Substitutions in a minibinder for a Planctomycetaceae 8-oxo-dGTP diphosphatase

The target was 8-oxo-dGTP diphosphatase from a Planctomycetaceae bacterium.

Target sequence: MRLFVQKGGNMSPSFQRGRRCGVIALIQRDQRWLVIRRAATVEAPGSCCFAGGSIEPGESESEAVCREVAEELGLQAQAVRRLWESTTAWDVDLAWWLVSVSATAQITANPREVAAIYWLTLEEISELPDLLSSNREFLDAWRQGVFTLPGEQ

Starting binder sequence: SLEERVLRGLETVVVRQLFKLDIAAESLQGKYPGDEEKFAEELSKAVERRLGEAEREFEEVLEAARRS

The two are predicted to dock like this:
């Protein structure tokens, strides 16, 4: 069951309260998207994924996605729009957000969480052997035309 | 208030650690597909790690409250 929450005069679905929820940031430069390799000391060590994390109590999705980008990458970000939503096999709801950062901003990755940063095309990301399965689902949905990304068409 | 700040801090720790556990489960499922016993064994280790981290973070929340 999805709860509806009014945000800025819009009625949009949001995740049911009490469910585990996360946000994922899609950050683009020159038709390439930012992907991280996870540090050795975190869950799924050495896997690749988009930046993201849990939504904290009282936090909106846009607040959470900007906070996670700042914490992991040292970037000041703007949440642009929600692209898609999914639910993992473990009943974690994910909101996928287009996020903008300054074209000239320097990434200061948090070495506690991030081992490496890559700027990759969506096709290159789909070929990564260690991409988290939730992120692979996102690429499958994109390939099926469920949503569109900037710079398409 | 102090009480509200402490409770919010404790809740934030729980939410964060459960989310990390879900990432671990996702990864382990991919690593041991169809091997339920190995999955459960490795997930139990992840749970133990998350509980240890949660305990440390709870203490940090309580210590910060004591300083305020």
């Amino acid at each position: 069951m999805r709860l509806f929450v009014q945000k800025g005069g819009n009625m949009s679905p949001s995740f049911q309260r009490g469910r585990r929820c996360g946000v994922i940031a899609l950050i683009q430069r020159d038709q390439r998207w930012l992907v991280i390799r996870r540090a050795a000391t975190v869950e799924a060590p050495g896997s690749c994924c988009f930046a993201g994390g849990s939504i904290e109590p009282g936090e909106s999705e846009s607040e959470a996605v900007c906070r996670e980008v700042a914490e992991e990458l040292g970037l000041q970000a703007q949440a642009v729009r929600r692209l898609w939503e999914s639910t993992t096999a473990w009943d974690v709801d994910l909101a996928w957000w287009l996020v903008s950062v300054s074209a000239t901003a320097q990434i200061t990755a948090n070495p506690r969480e991030v081992a490496a940063i890559y700027w990759l095309t969506l096709e290159e990301i789909s070929e990564l052997p260690d991409l988290l399965s939730s992120n692979r689902e996102f690429l499958d949905a994109w390939r099926q035309g469920v949503f569109t990304l900037p710079g398409e068409q | 208030s102090l009480e509200e700040r402490v409770l919010r801090g404790l809740e934030t720790v729980v939410v964060r650690q459960l989310f990390k556990l879900d990432i671990a489960a996702e990864s382990l499922q991919g690593k041991y597909p169809g091997d339920e016993e190995k999955f459960a064994e490795e997930l139990s280790k992840a749970v133990e790690r998350r509980l240890g981290e949660a305990e440390r973070e709870f203490e940090e929340v309580l210590e910060a409250a004591r300083r305020s």

Every structure and outcome here was predicted by computer, and none was measured.

The first round made E11M in the binder's first helix, where Glu11 had rested against the target's Pro57. By the model, the variant was more likely to bind, and it became the working design. Met11 packed against the target's Phe15 instead, and a flexible, nonpolar side chain plausibly suited that aromatic ring. Elsewhere, binder Glu26 gained contact with target Trp90, while hydrogen bonds from binder Arg8 and Glu26 to the backbones of target Pro57 and Ser133, respectively, were lost.

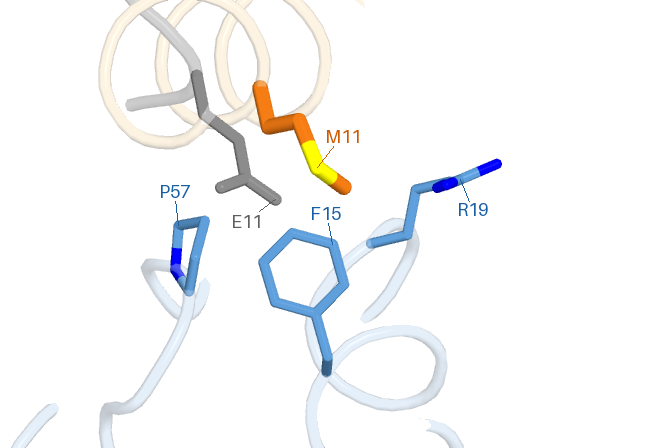
E11M near target Phe15, Arg19 and Pro57, with the old side chain in gray, the new one in orange and target residues in blue. Only one of the repeated predictions is pictured each time, with dashes for its possible hydrogen bonds; the description keeps to bonds found in a majority of the models.

Round two tried S27A, removing the hydroxyl from a serine that lay against target Ala44. The model judged this variant less likely to bind, so serine stayed. Alanine still touched Ala44, while binder Glu26 regained its hydrogen bond to the target's Ser133 backbone and lost contact with Trp90. These small exchanges did not clearly explain the decline.

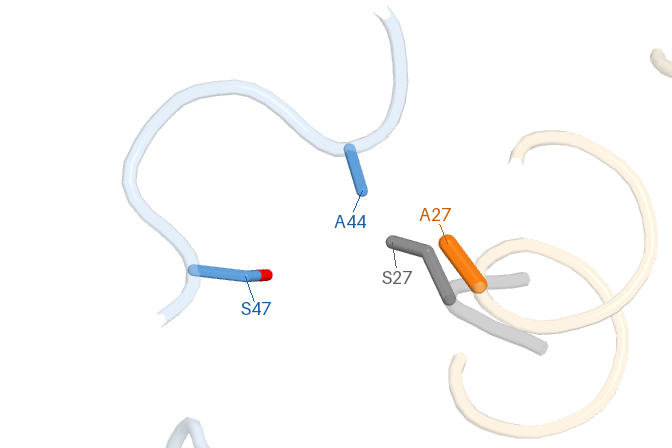
S27A beside target Ala44 and Ser47.

In round three, Q29E put a negative charge in the binder's loop, where Gln29 packed on target Trp90. Binding became less likely in the model, and the substitution was dropped. Glu29 kept the packing and even added a hydrogen bond to Trp90. In this setting, that bond may not have repaid the cost of partly shielding a carboxylate from water.

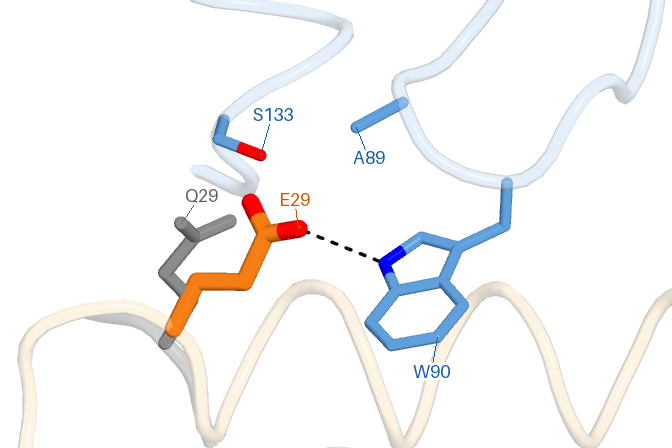
Q29E with target Ala89, Trp90 and Ser133.

Round four reversed a charge with K20D. The binder's Lys20 had lain against target Glu43, though without a salt bridge. The result was more likely to bind, by the model, and took over as the working design. Asp20 hardly reached Glu43, but Arg49 in the binder's second helix now formed a salt bridge with it. Since an acid is an unlikely partner for another acid, the benefit was probably indirect, arising through this new pairing.

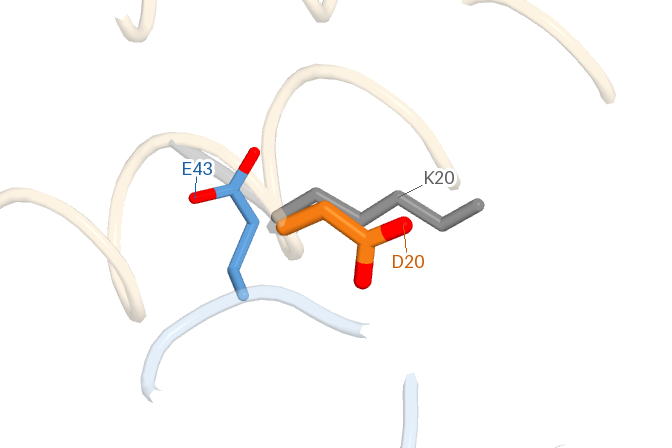
K20D next to target Glu43.

Next came E26L. The binder's Glu26 had packed against target Ser134 and hydrogen-bonded to both its side chain and its backbone. With leucine, the design was predicted to be less likely to bind, and glutamate was retained. Leu26 settled against target Thr88 and Trp90, and binder Ile23 picked up target Arg38. The added packing apparently could not replace the hydrogen bonds. Ser134 lies near the start of a target helix, where exposed backbone NH groups generally welcome a carboxylate.

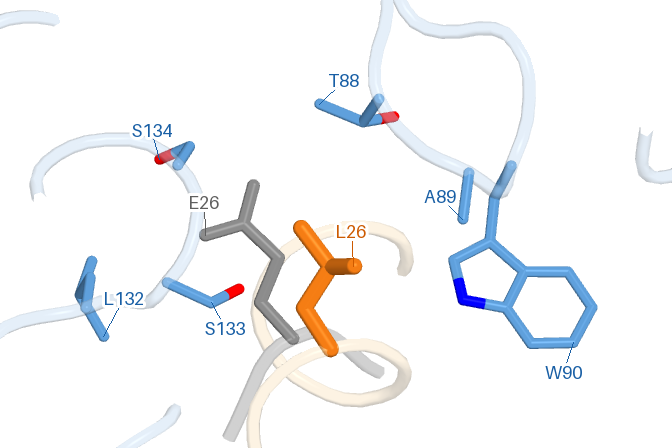
E26L among target Thr88, Ala89, Trp90, Leu132, Ser133 and Ser134.

Round six tested R49K, exchanging one positive residue for another at the salt bridge between binder Arg49 and target Glu43. The model made the lysine version less likely to bind, so it was set aside. Lys49 still formed the bridge, which suggested that charge alone was not enough. Arginine's flat guanidinium group reaches farther and can engage a carboxylate more fully.

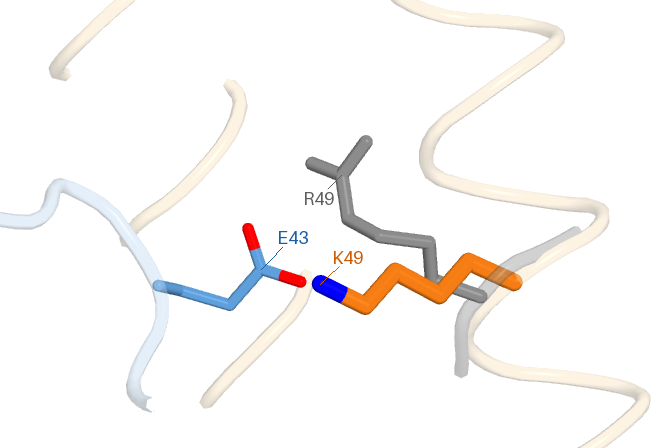
R49K with target Glu43.

Round seven combined R16N+A25F in the first helix. Binder Arg16 had only grazed target Ser54, and Ala25 sat against target Trp90. The pair left the design about as likely to bind, by the model, and neither was kept. Asn16 hydrogen-bonded to target Ser54 and Glu56, while Phe25 packed on Trp90. Binder Leu21 also reached Trp90, and Glu26 added hydrogen bonds to target Ser133. A richer set of contacts thus brought no net gain, although opposing effects of the two substitutions could not be excluded.

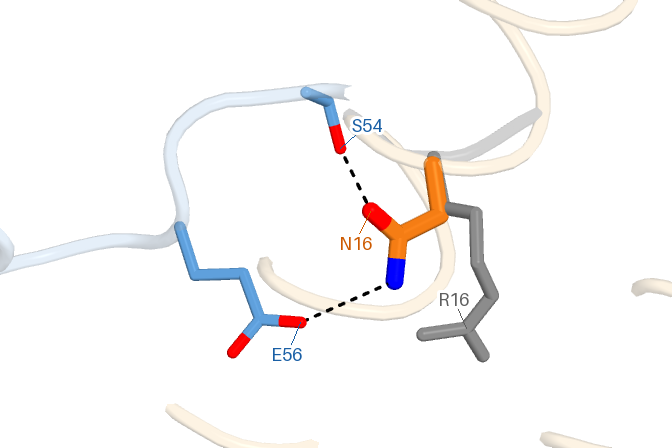
R16N with target Ser54 and Glu56.

In round eight, I23F enlarged a binder residue that packed on target Glu43 and Leu132. This variant was far less likely to bind, according to the model, and isoleucine remained. Phe23 kept both neighbours and also met target Arg38, so lost contacts were not the explanation. The rigid ring may have been too bulky for the space, or may have crowded the charged groups around it.

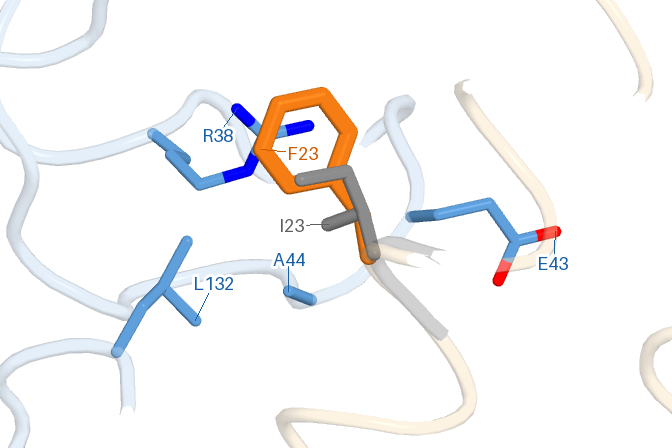
I23F among target Arg38, Glu43, Ala44 and Leu132.

Round nine paired F19W+Q29E. The binder's Phe19 lay on target Gly22, Gly53, Ser54 and Val92, while Gln29 by now hydrogen-bonded to target Ser133. Together the substitutions made binding more likely in the model, and both entered the working design. Trp19 stayed on the glycines and Ser54, reaching Ile24 and Leu94 in place of Val92. Glu29 kept the bond to Ser133, and binder Glu26 regained one to that residue's backbone.

Glycines leave a strand surface open, so a broad indole could plausibly lie there and extend to the nonpolar residues nearby. Still, F19W was never tested alone, and the earlier setback with Q29E came in different surroundings, so the gain belonged to the pair.

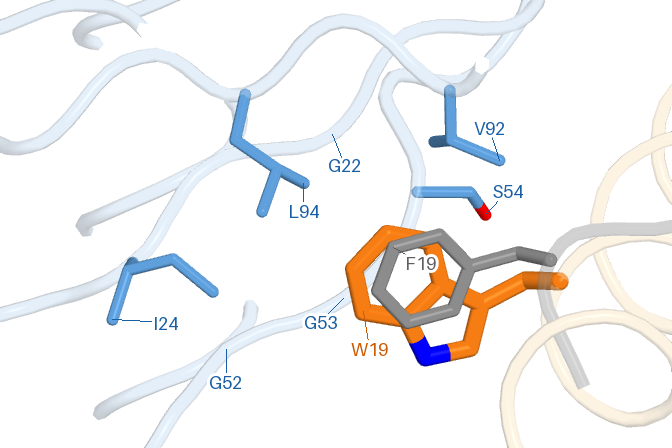
F19W against target Gly22, Ile24, Gly52, Gly53, Ser54, Val92 and Leu94.

Round ten returned to S27A, with binder Ser27 still resting on target Ala44. This time the modelled likelihood of binding was essentially unchanged, and serine was left in place. Ala27 kept the contact and binder Trp19 gained target Val92, while binder Ile23 lost target Glu43 and Glu29 lost its bond to target Ser133. Alanine had helped in neither design, but its cost seemed to depend on the rest of the sequence.

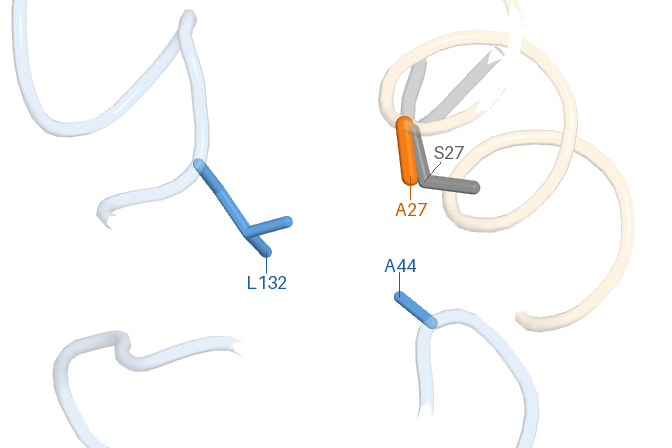
S27A near target Ala44 and Leu132.

Round eleven introduced G30R+E36Q, in the binder's loop and second helix respectively. Neither original residue had a consistent contact with the target. By the model, the double variant was less likely to bind, and it was discarded. Arg30 hydrogen-bonded to the backbone of target Pro129, and Gln36 made no lasting contact. Binder Glu26 gained packing on target Ser133, but Glu29 lost its bond there. Removing glycine may have strained the loop, though either substitution could have been responsible.

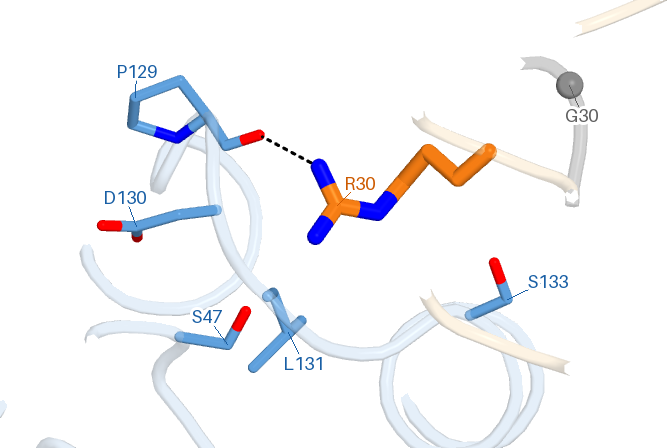
G30R with target Ser47, Pro129, Asp130, Leu131 and Ser133.

In round twelve, V47A trimmed a valine in the binder's second helix that made no regular contact with the target. The model found the design neither more nor less likely to bind, and valine stayed. Ala47 also remained clear of the target, which probably explained the indifference.

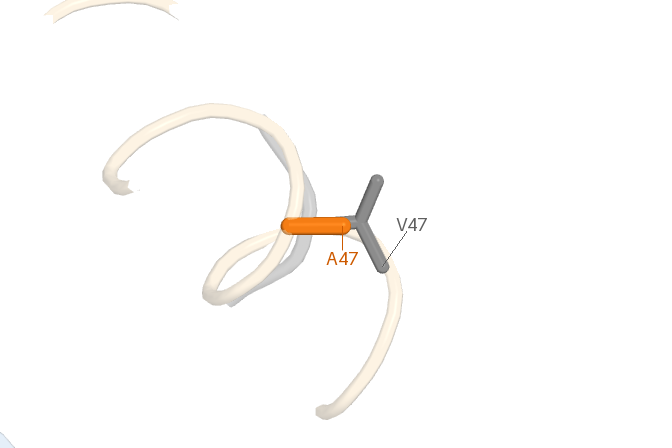
V47A, with no target residue close enough to be drawn.

Round thirteen removed a side chain with R16G. In the working design, binder Arg16 now formed salt bridges with target Glu56 and Glu71, while lying close to the target's positive Arg67. The variant was about equally likely to bind, by the model, and was not adopted. Gly16 merely brushed target Ser54. The lost bridges may have been worth little once repulsion from Arg67 and competition with water were taken into account.

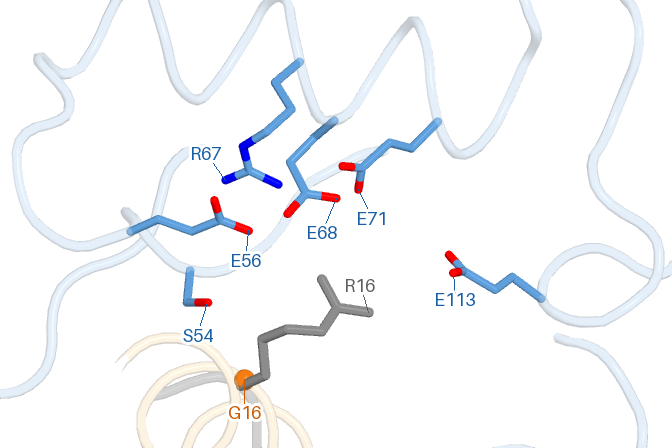
R16G near target Ser54, Glu56, Arg67, Glu68, Glu71 and Glu113.

Round fourteen restored the original lysine through D20K, where binder Asp20 scarcely touched target Glu43. The predicted chance of binding held steady, and aspartate was kept. Lys20 was similarly distant from Glu43, and binder Glu29 lost its bond to target Ser133. The earlier benefit of K20D therefore seemed to depend on context, with no lasting need for a negative charge here.

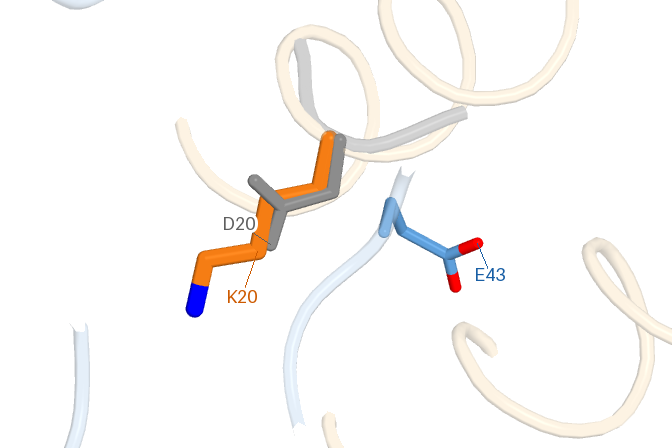
D20K next to target Glu43.

In round fifteen, R50W replaced a second-helix arginine that both packed on target Glu43 and formed a salt bridge with it. The model rated the variant much less likely to bind, and it was rejected. Trp50 found no stable contact with the target. Losing both the charge pairing and the packing, with nothing in return, was the probable cause.

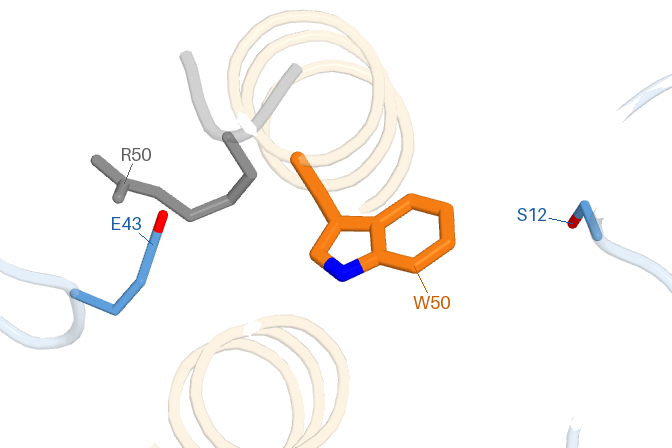
R50W with target Ser12 and Glu43.

Round sixteen tried R50K at the same arginine, preserving the positive charge facing target Glu43. This design was also less likely to bind in the model, though the drop was smaller, and arginine stayed. Lys50 retained the bridge and the packing, and binder Asp20 came against Glu43. Keeping the charge presumably limited the damage, while the geometry of arginine again seemed to fit better.

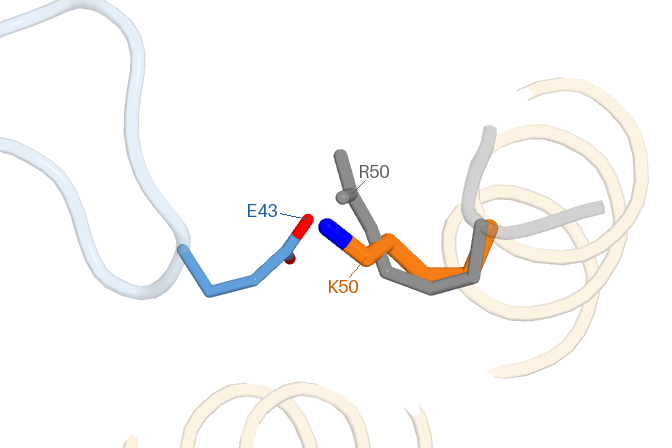
R50K with target Glu43.

Round seventeen made E36P early in the binder's second helix, where Glu36 had no persistent target contact. By the model, binding was about as likely as before, and the working design stood. Pro36 made no persistent contact either, and binder Glu29 lost its bond to target Ser133. Proline is often tolerated in the first turn of a helix, which may explain why it cost so little.

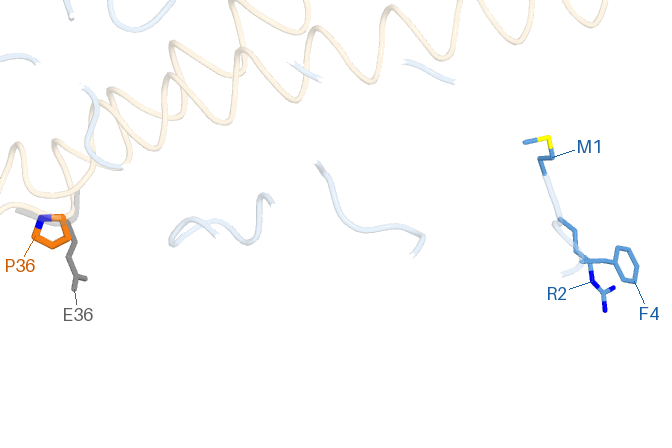
E36P with target Met1, Arg2 and Phe4.

The best design overall was the one from round nine, carrying E11M+F19W+K20D+Q29E. By the model, it was far more likely to bind than the starting design, and its interface was predicted with confidence.

Final binder sequence: SLEERVLRGLMTVVVRQLWDLDIAAESLEGKYPGDEEKFAEELSKAVERRLGEAEREFEEVLEAARRS

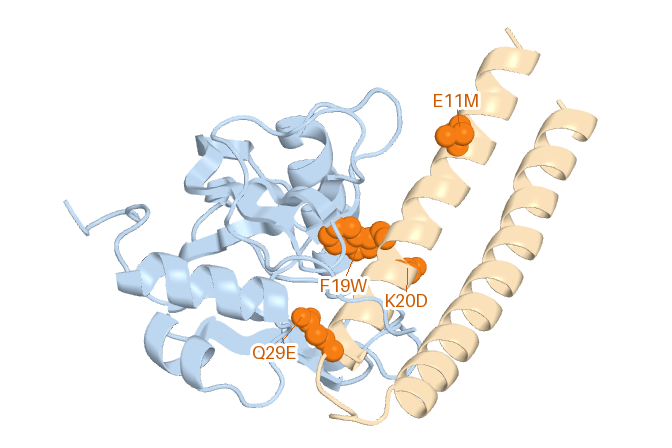
The final complex, with the target in pale blue, the binder in pale orange and the side chains that differ from the start as orange spheres.

For this target, the predictions favored a large aromatic residue at binder position 19, lying across target Gly22, Ile24, Gly53, Ser54 and Leu94, although tryptophan was tested only alongside Glu29. They favored arginines at binder positions 49 and 50 to engage target Glu43, glutamate at 26 to hydrogen-bond with target Ser133 and Ser134, and a compact nonpolar residue at 23 against target Leu132. Methionine was preferred to glutamate at 11, though its contact with target Phe15 did not persist in the final design. Binder Asp22 paired with target Arg20, and binder Ala25 and Phe39 packed on target Trp90, but the need for those contacts was not tested separately.

The predictions argued most strongly against phenylalanine at binder position 23 and tryptophan at 50, and also against lysine at 49 or 50 and leucine at 26. Positions 16, 36 and 47 appeared tolerant, while preferences at 20, 27 and 29 seemed to vary with the surrounding design. Throughout, added contacts were a poor guide to predicted binding unless the side chain also suited the space and chemistry of its site.